Nanobody substitutions against a DUF424 protein

The target is a DUF424 domain-containing protein from the TACK group: MAGLALDDVWVKVHKQGKQVLVAICDADLLGKEIKHGDVTIRITERFYGGFLTDIEEALRLMEEATSANLIGTKIVEAAVKRGFIHREAVVEIASIPHAMMVKV

The starting nanobody, numbered sequentially rather than by an antibody scheme: ELQLVESGGGLVQAGGSLTVSCAASGFTSLLNYSHWSRQAPGKERELVATIYPGGHKVYADTVKGRFTISRDNAKNTLYLQMNSLKPEDTAMYYCARWNFLESPFFYWGQGTQVTVSG

All structures and outcomes below are computed predictions, and none has been checked by experiment.

What happens with Trp98→Gln and Phe105→Ser, when the binder's Trp98 touches target Asn69 and Met100, and its Phe105 lies along target His14, Lys15, Gln16 and Gln19?

Result: Predicted binding is weaker, and the starting design remains the template. The variant cannot be placed reliably on the target. Small polar groups probably cannot replace the broad aromatic surfaces, though either substitution could be responsible.

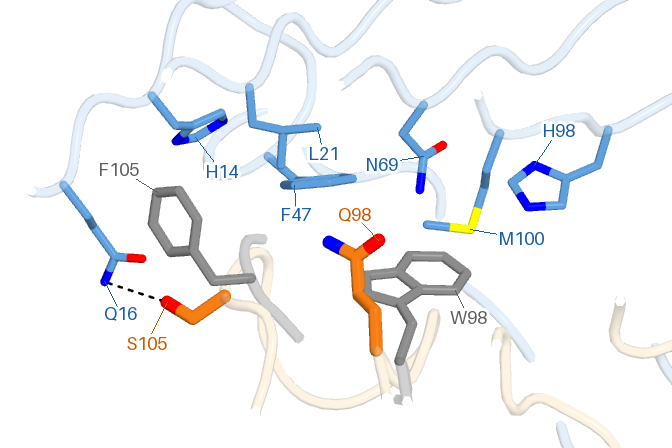
Trp98→Gln and Phe105→Ser near target His14, Gln16, Asn69 and Met100, with old side chains gray, new ones orange and target residues blue. The close-ups each come from a single predicted structure, whose polar contacts are dashed; the text goes by what most predictions agree on, which may be fewer bonds.

What about Tyr52→Asn and His56→Tyr in CDR2, where Tyr52 meets target Ala89 and His56 rests against target His86, Glu88 and Ala89?

Result: The pair is predicted to improve binding and enters the template. Asn52 hydrogen-bonds to the backbone of target Ala89, while Tyr56 keeps the histidine's partners. The new bond, the larger ring or both may explain the gain.

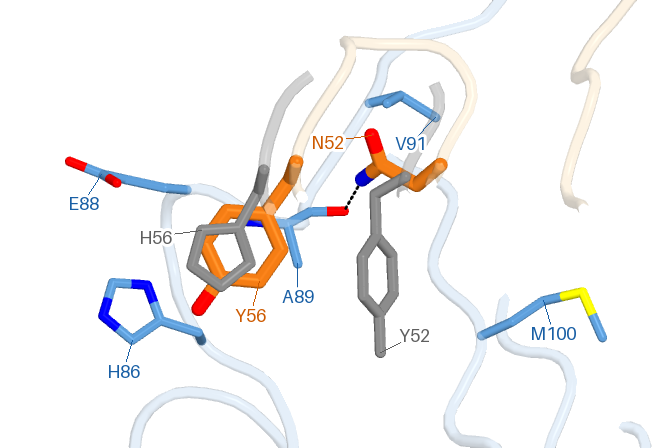
Tyr52→Asn and His56→Tyr beside target His86, Glu88 and Ala89.

Binder Tyr33 hydrogen-bonds to target His98 and also touches Ala99 and Met100. How does Tyr33→Pro fare alongside Tyr56→Trp, at the target's His86, Glu88 and Ala89 patch?

Result: Predicted affinity is far lower, and no dependable binding arrangement emerges. Proline removes the ring and hydroxyl and may distort CDR1, while tryptophan may be too bulky. Neither is kept.

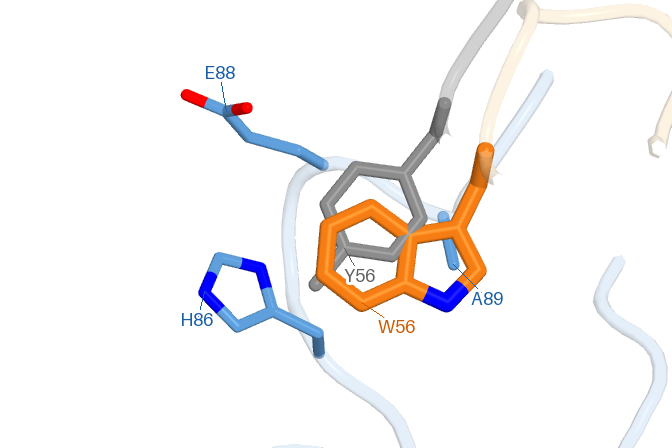
Tyr56→Trp beside target His86, Glu88 and Ala89.

What follows from Leu31→Gln and Phe106→Leu, given that Leu31 contacts target Ile93 and His98, and Phe106 contacts target Met100 and Val102?

Result: The pair is predicted to be harmless, but is not adopted. Neither new residue holds a lasting contact. The binder shifts, and fresh contacts, including its Leu30 with target Ile93, may compensate.

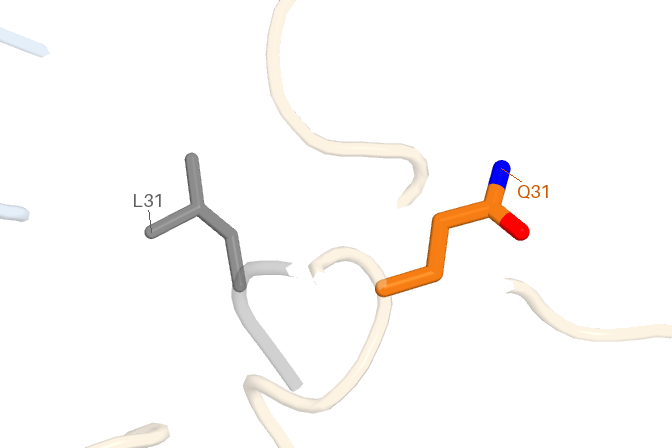
Leu31→Gln, with the old binder laid onto the new pose and no target residue near enough to draw.

How does Phe106→Tyr, adding a hydroxyl to the ring against target Met100 and Val102, affect the design?

Result: Predicted binding is essentially unchanged, and the template keeps phenylalanine. Tyrosine touches the same residues, suggesting that its hydroxyl adds little.

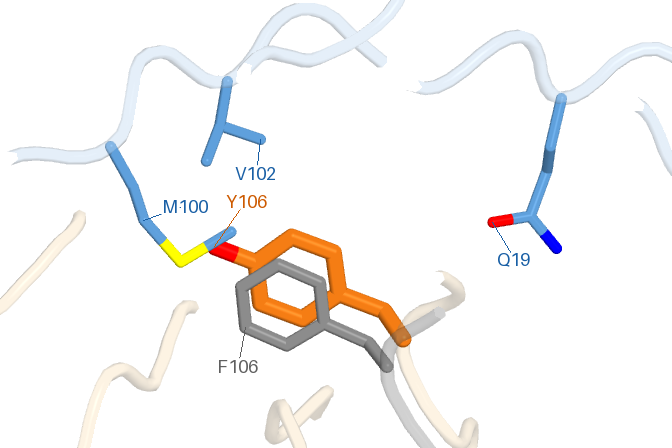
Phe106→Tyr near target Gln19, Met100 and Val102.

In CDR3, Leu101 only grazes target Ile41, Arg42 and Arg46, and Ser103 brushes target Phe47. What do Leu101→Phe and Ser103→Glu do?

Result: This variant is predicted to bind better and becomes the template. Phe101 nestles among target Ile41, Phe47, Tyr48, Ile93 and His98, while Glu103 stays peripheral. The ring plausibly fills a largely hydrophobic pocket better than leucine, although neither substitution is tested alone.

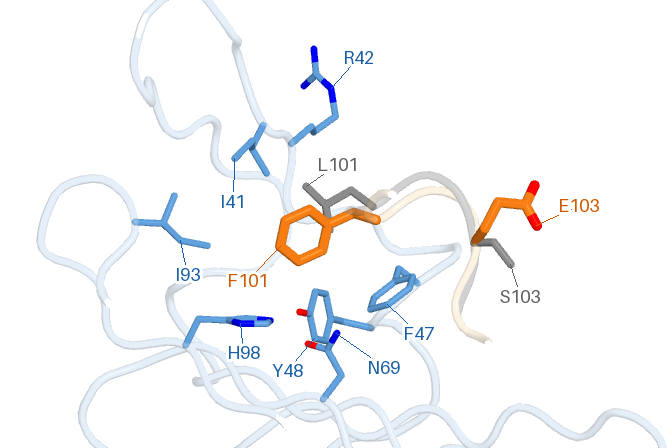
Leu101→Phe and Ser103→Glu with target Ile41, Phe47, Tyr48, Ile93 and His98.

What if Leu31→Gln, at the contact with target Ile93, comes with Tyr56→Phe, against target His86, Glu88 and Ala89?

Result: The combination is predicted to be very harmful and is dropped. Phe56 keeps the same neighbors, but Gln31 disengages, binder Tyr33 loses target His98, and binder Phe101 loses target Phe47. Gln31 is tolerated in the earlier pair, so the missing hydroxyl may matter, but the template also differs.

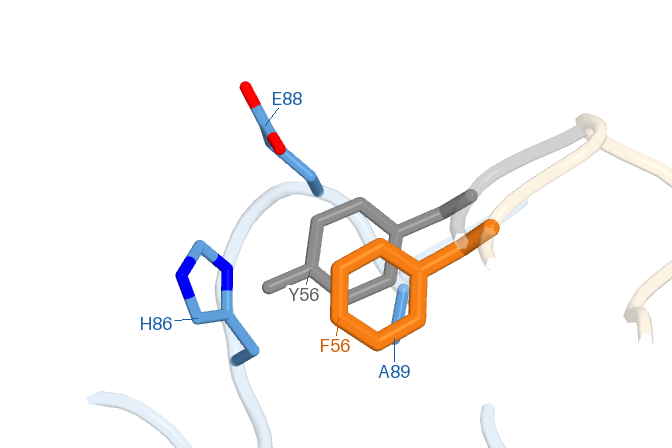
Tyr56→Phe beside target His86, Glu88 and Ala89.

What does Phe100→Pro do, replacing a CDR3 ring that leans on target Val39 and Ile41?

Result: It is predicted to impair binding, so Phe100 stays. Proline touches target Met100 instead, and the binder's neighboring Phe101 loses target Phe47. Proline likely gives up hydrophobic coverage while also constraining the loop.

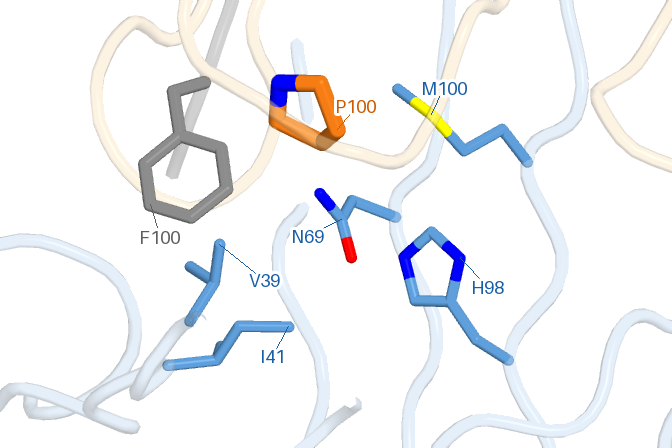
Phe100→Pro with target Val39, Ile41 and Met100.

How about Val58→Ile, at a CDR2 position without persistent target contact?

Result: Predicted affinity is higher, and Ile58 joins the template. It makes no persistent contact either, so the contacts do not explain the gain.

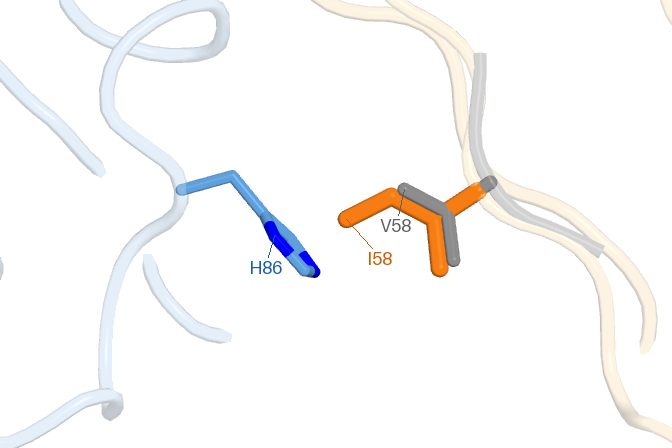
Val58→Ile near target His86.

Binder Pro53 sits against target Val91, while binder Lys57 has no regular partner on the target. What comes of Pro53→Leu with Lys57→Ala?

Result: Predicted binding is much weaker, and the template stands. Leu53 still meets target Val91 and Ala57 stays unengaged, but binder Leu31 loses target Ile93, and binder Tyr33 loses its bond to the target's His98 backbone. The disturbance seems to spread into CDR1.

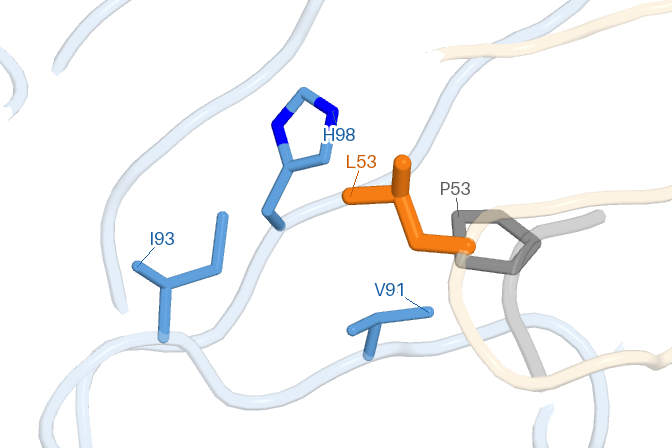
Pro53→Leu near target Val91, Ile93 and His98.

And if Pro53→Leu accompanies Leu31→Met, changing the residues that touch target Val91 and Ile93, respectively?

Result: The variant is predicted to bind far worse and is set aside. Met31 finds no stable partner, Leu53 only skims the target, and binder Tyr33 lets go of target His98. The longer side chains may seat poorly here.

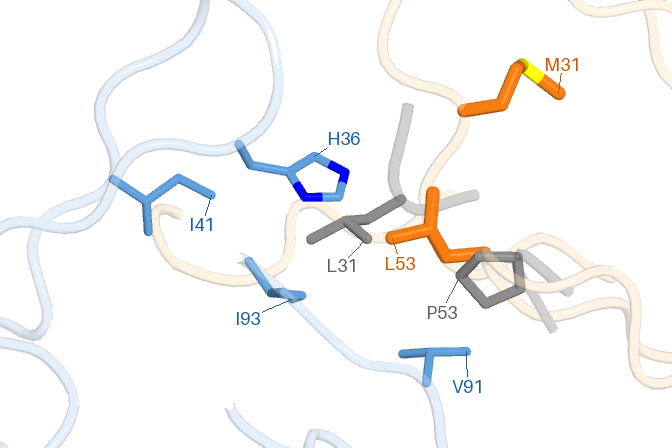
Pro53→Leu and Leu31→Met with target His36, Ile41, Val91 and Ile93.

What does Pro53→Leu do alone, at the contact with target Val91?

Result: It is predicted to impair binding greatly, and proline is retained. Leucine reaches target Val91 and His98, yet binder Tyr33 loses its hydrogen bonds to that histidine. This substitution could account for both preceding losses, perhaps because compact, rigid proline lets CDR1 settle against the target.

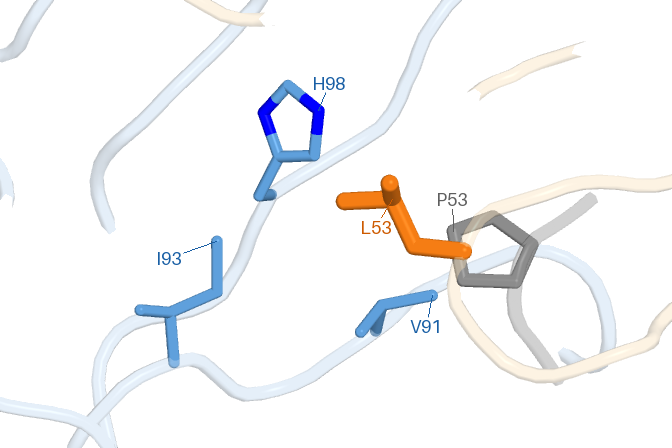
Pro53→Leu beside target Val91, Ile93 and His98.

With Ile58 now in the template, how does Phe100→Pro fare at the contact with target Val39 and Ile41?

Result: Predicted affinity is much lower, and the variant is discarded. Pro100 has no consistent target contact, binder Pro104 loses target Leu21, and binder Tyr33 loses its bond to the target's His98 backbone. Ring loss and loop constraint are again plausible causes.

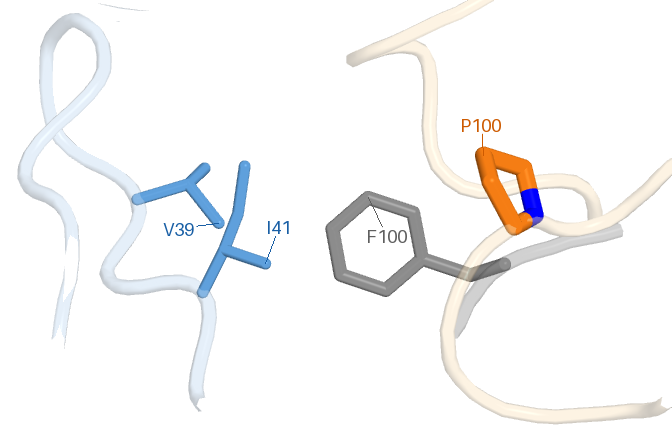
Phe100→Pro beside target Val39 and Ile41.

What if Leu30→Ser, at a position lacking stable contact in the template, joins Phe100→Pro at the target's Val39 and Ile41?

Result: Together they are predicted to be very harmful, and neither is kept. Ser30 lightly brushes target His36 and Val39, as Pro100 does target Asn69 and His98. Such glancing contacts apparently cannot replace the ring.

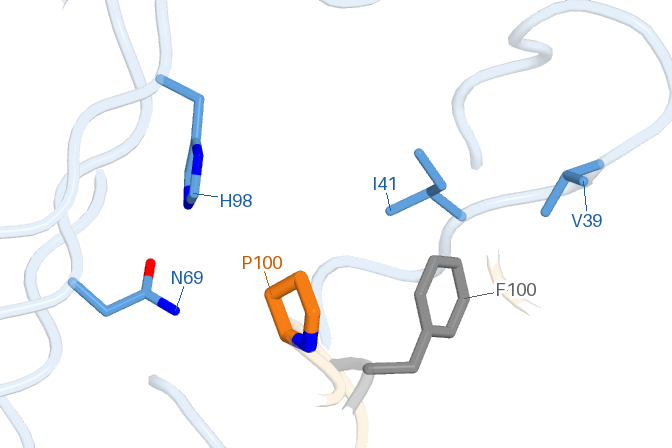
Phe100→Pro with target Val39, Ile41, Asn69 and His98.

How do Pro53→Leu and Phe100→Pro behave together, the first altering the contact with target Val91 and the second those with target Val39 and Ile41?

Result: Predicted binding is far weaker, leaving the template unchanged. Leu53 stays on target Val91, while Pro100 touches target Met100 and forms a backbone hydrogen bond to target Asn69. That seemingly cannot offset the missing ring and lost CDR1 contacts.

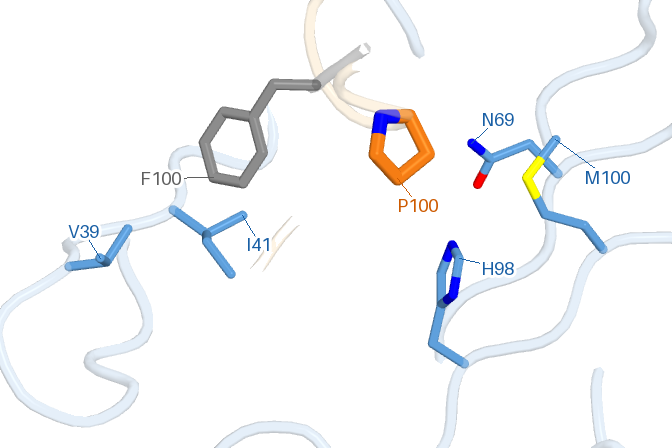
Phe100→Pro with target Val39, Ile41, Asn69 and Met100.

Binder Tyr33 hydrogen-bonds to target His98 and touches target Met100, while binder Pro104 meets target His14, Leu21 and Phe47. What follows from Tyr33→Asn and Pro104→Tyr?

Result: This variant is predicted to bind much worse and is not adopted. The binder shifts, with Asn33 retaining only target Met100 and Tyr104 only target His14 and Phe47. Asparagine is probably too short to reproduce tyrosine's bonds, though bulk at position 104 may contribute.

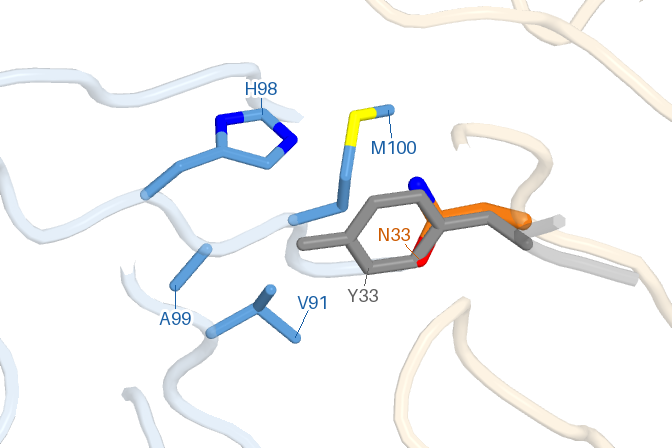
Tyr33→Asn near target Val91, His98, Ala99 and Met100.

The best design overall carries Tyr52→Asn, His56→Tyr, Val58→Ile, Leu101→Phe and Ser103→Glu. It is predicted to bind far better than the start, with a confidently modelled interface.

Its sequence: ELQLVESGGGLVQAGGSLTVSCAASGFTSLLNYSHWSRQAPGKERELVATINPGGYKIYADTVKGRFTISRDNAKNTLYLQMNSLKPEDTAMYYCARWNFFEEPFFYWGQGTQVTVSG

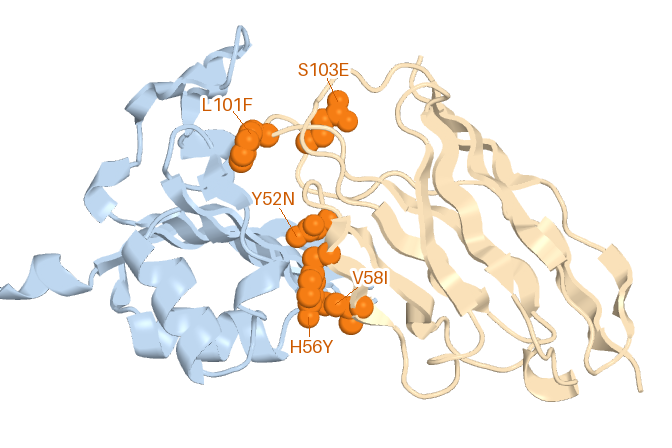
The final complex, with the target pale blue, the binder pale orange and side chains that differ from the start as orange spheres.

What does this target want from a binder? The predictions favor an aromatic CDR3 against its largely hydrophobic surface: Phe100 on target Val39 and Ile41, Phe101 among target Ile41, Phe47, Tyr48 and Ile93, Trp98 on target Met100, and Phe105 along target His14 to Gln16. They also favor well-placed polar groups, with Tyr33 hydrogen-bonded to target His98 and Asn52 to the target's Ala89 backbone. Compact Pro53 suits target Val91, Tyr56 covers target His86, Glu88 and Ala89, and Ile58 is preferred for unclear reasons. Position 106 appears more tolerant.

The clearest things to avoid are leucine at binder position 53 and proline at 100, each predicted to be harmful alone. Paired substitutions also caution against removing the rings at 33, 98 and 105, and many of the poorest variants lose a hydrogen bond between binder Tyr33 and target His98.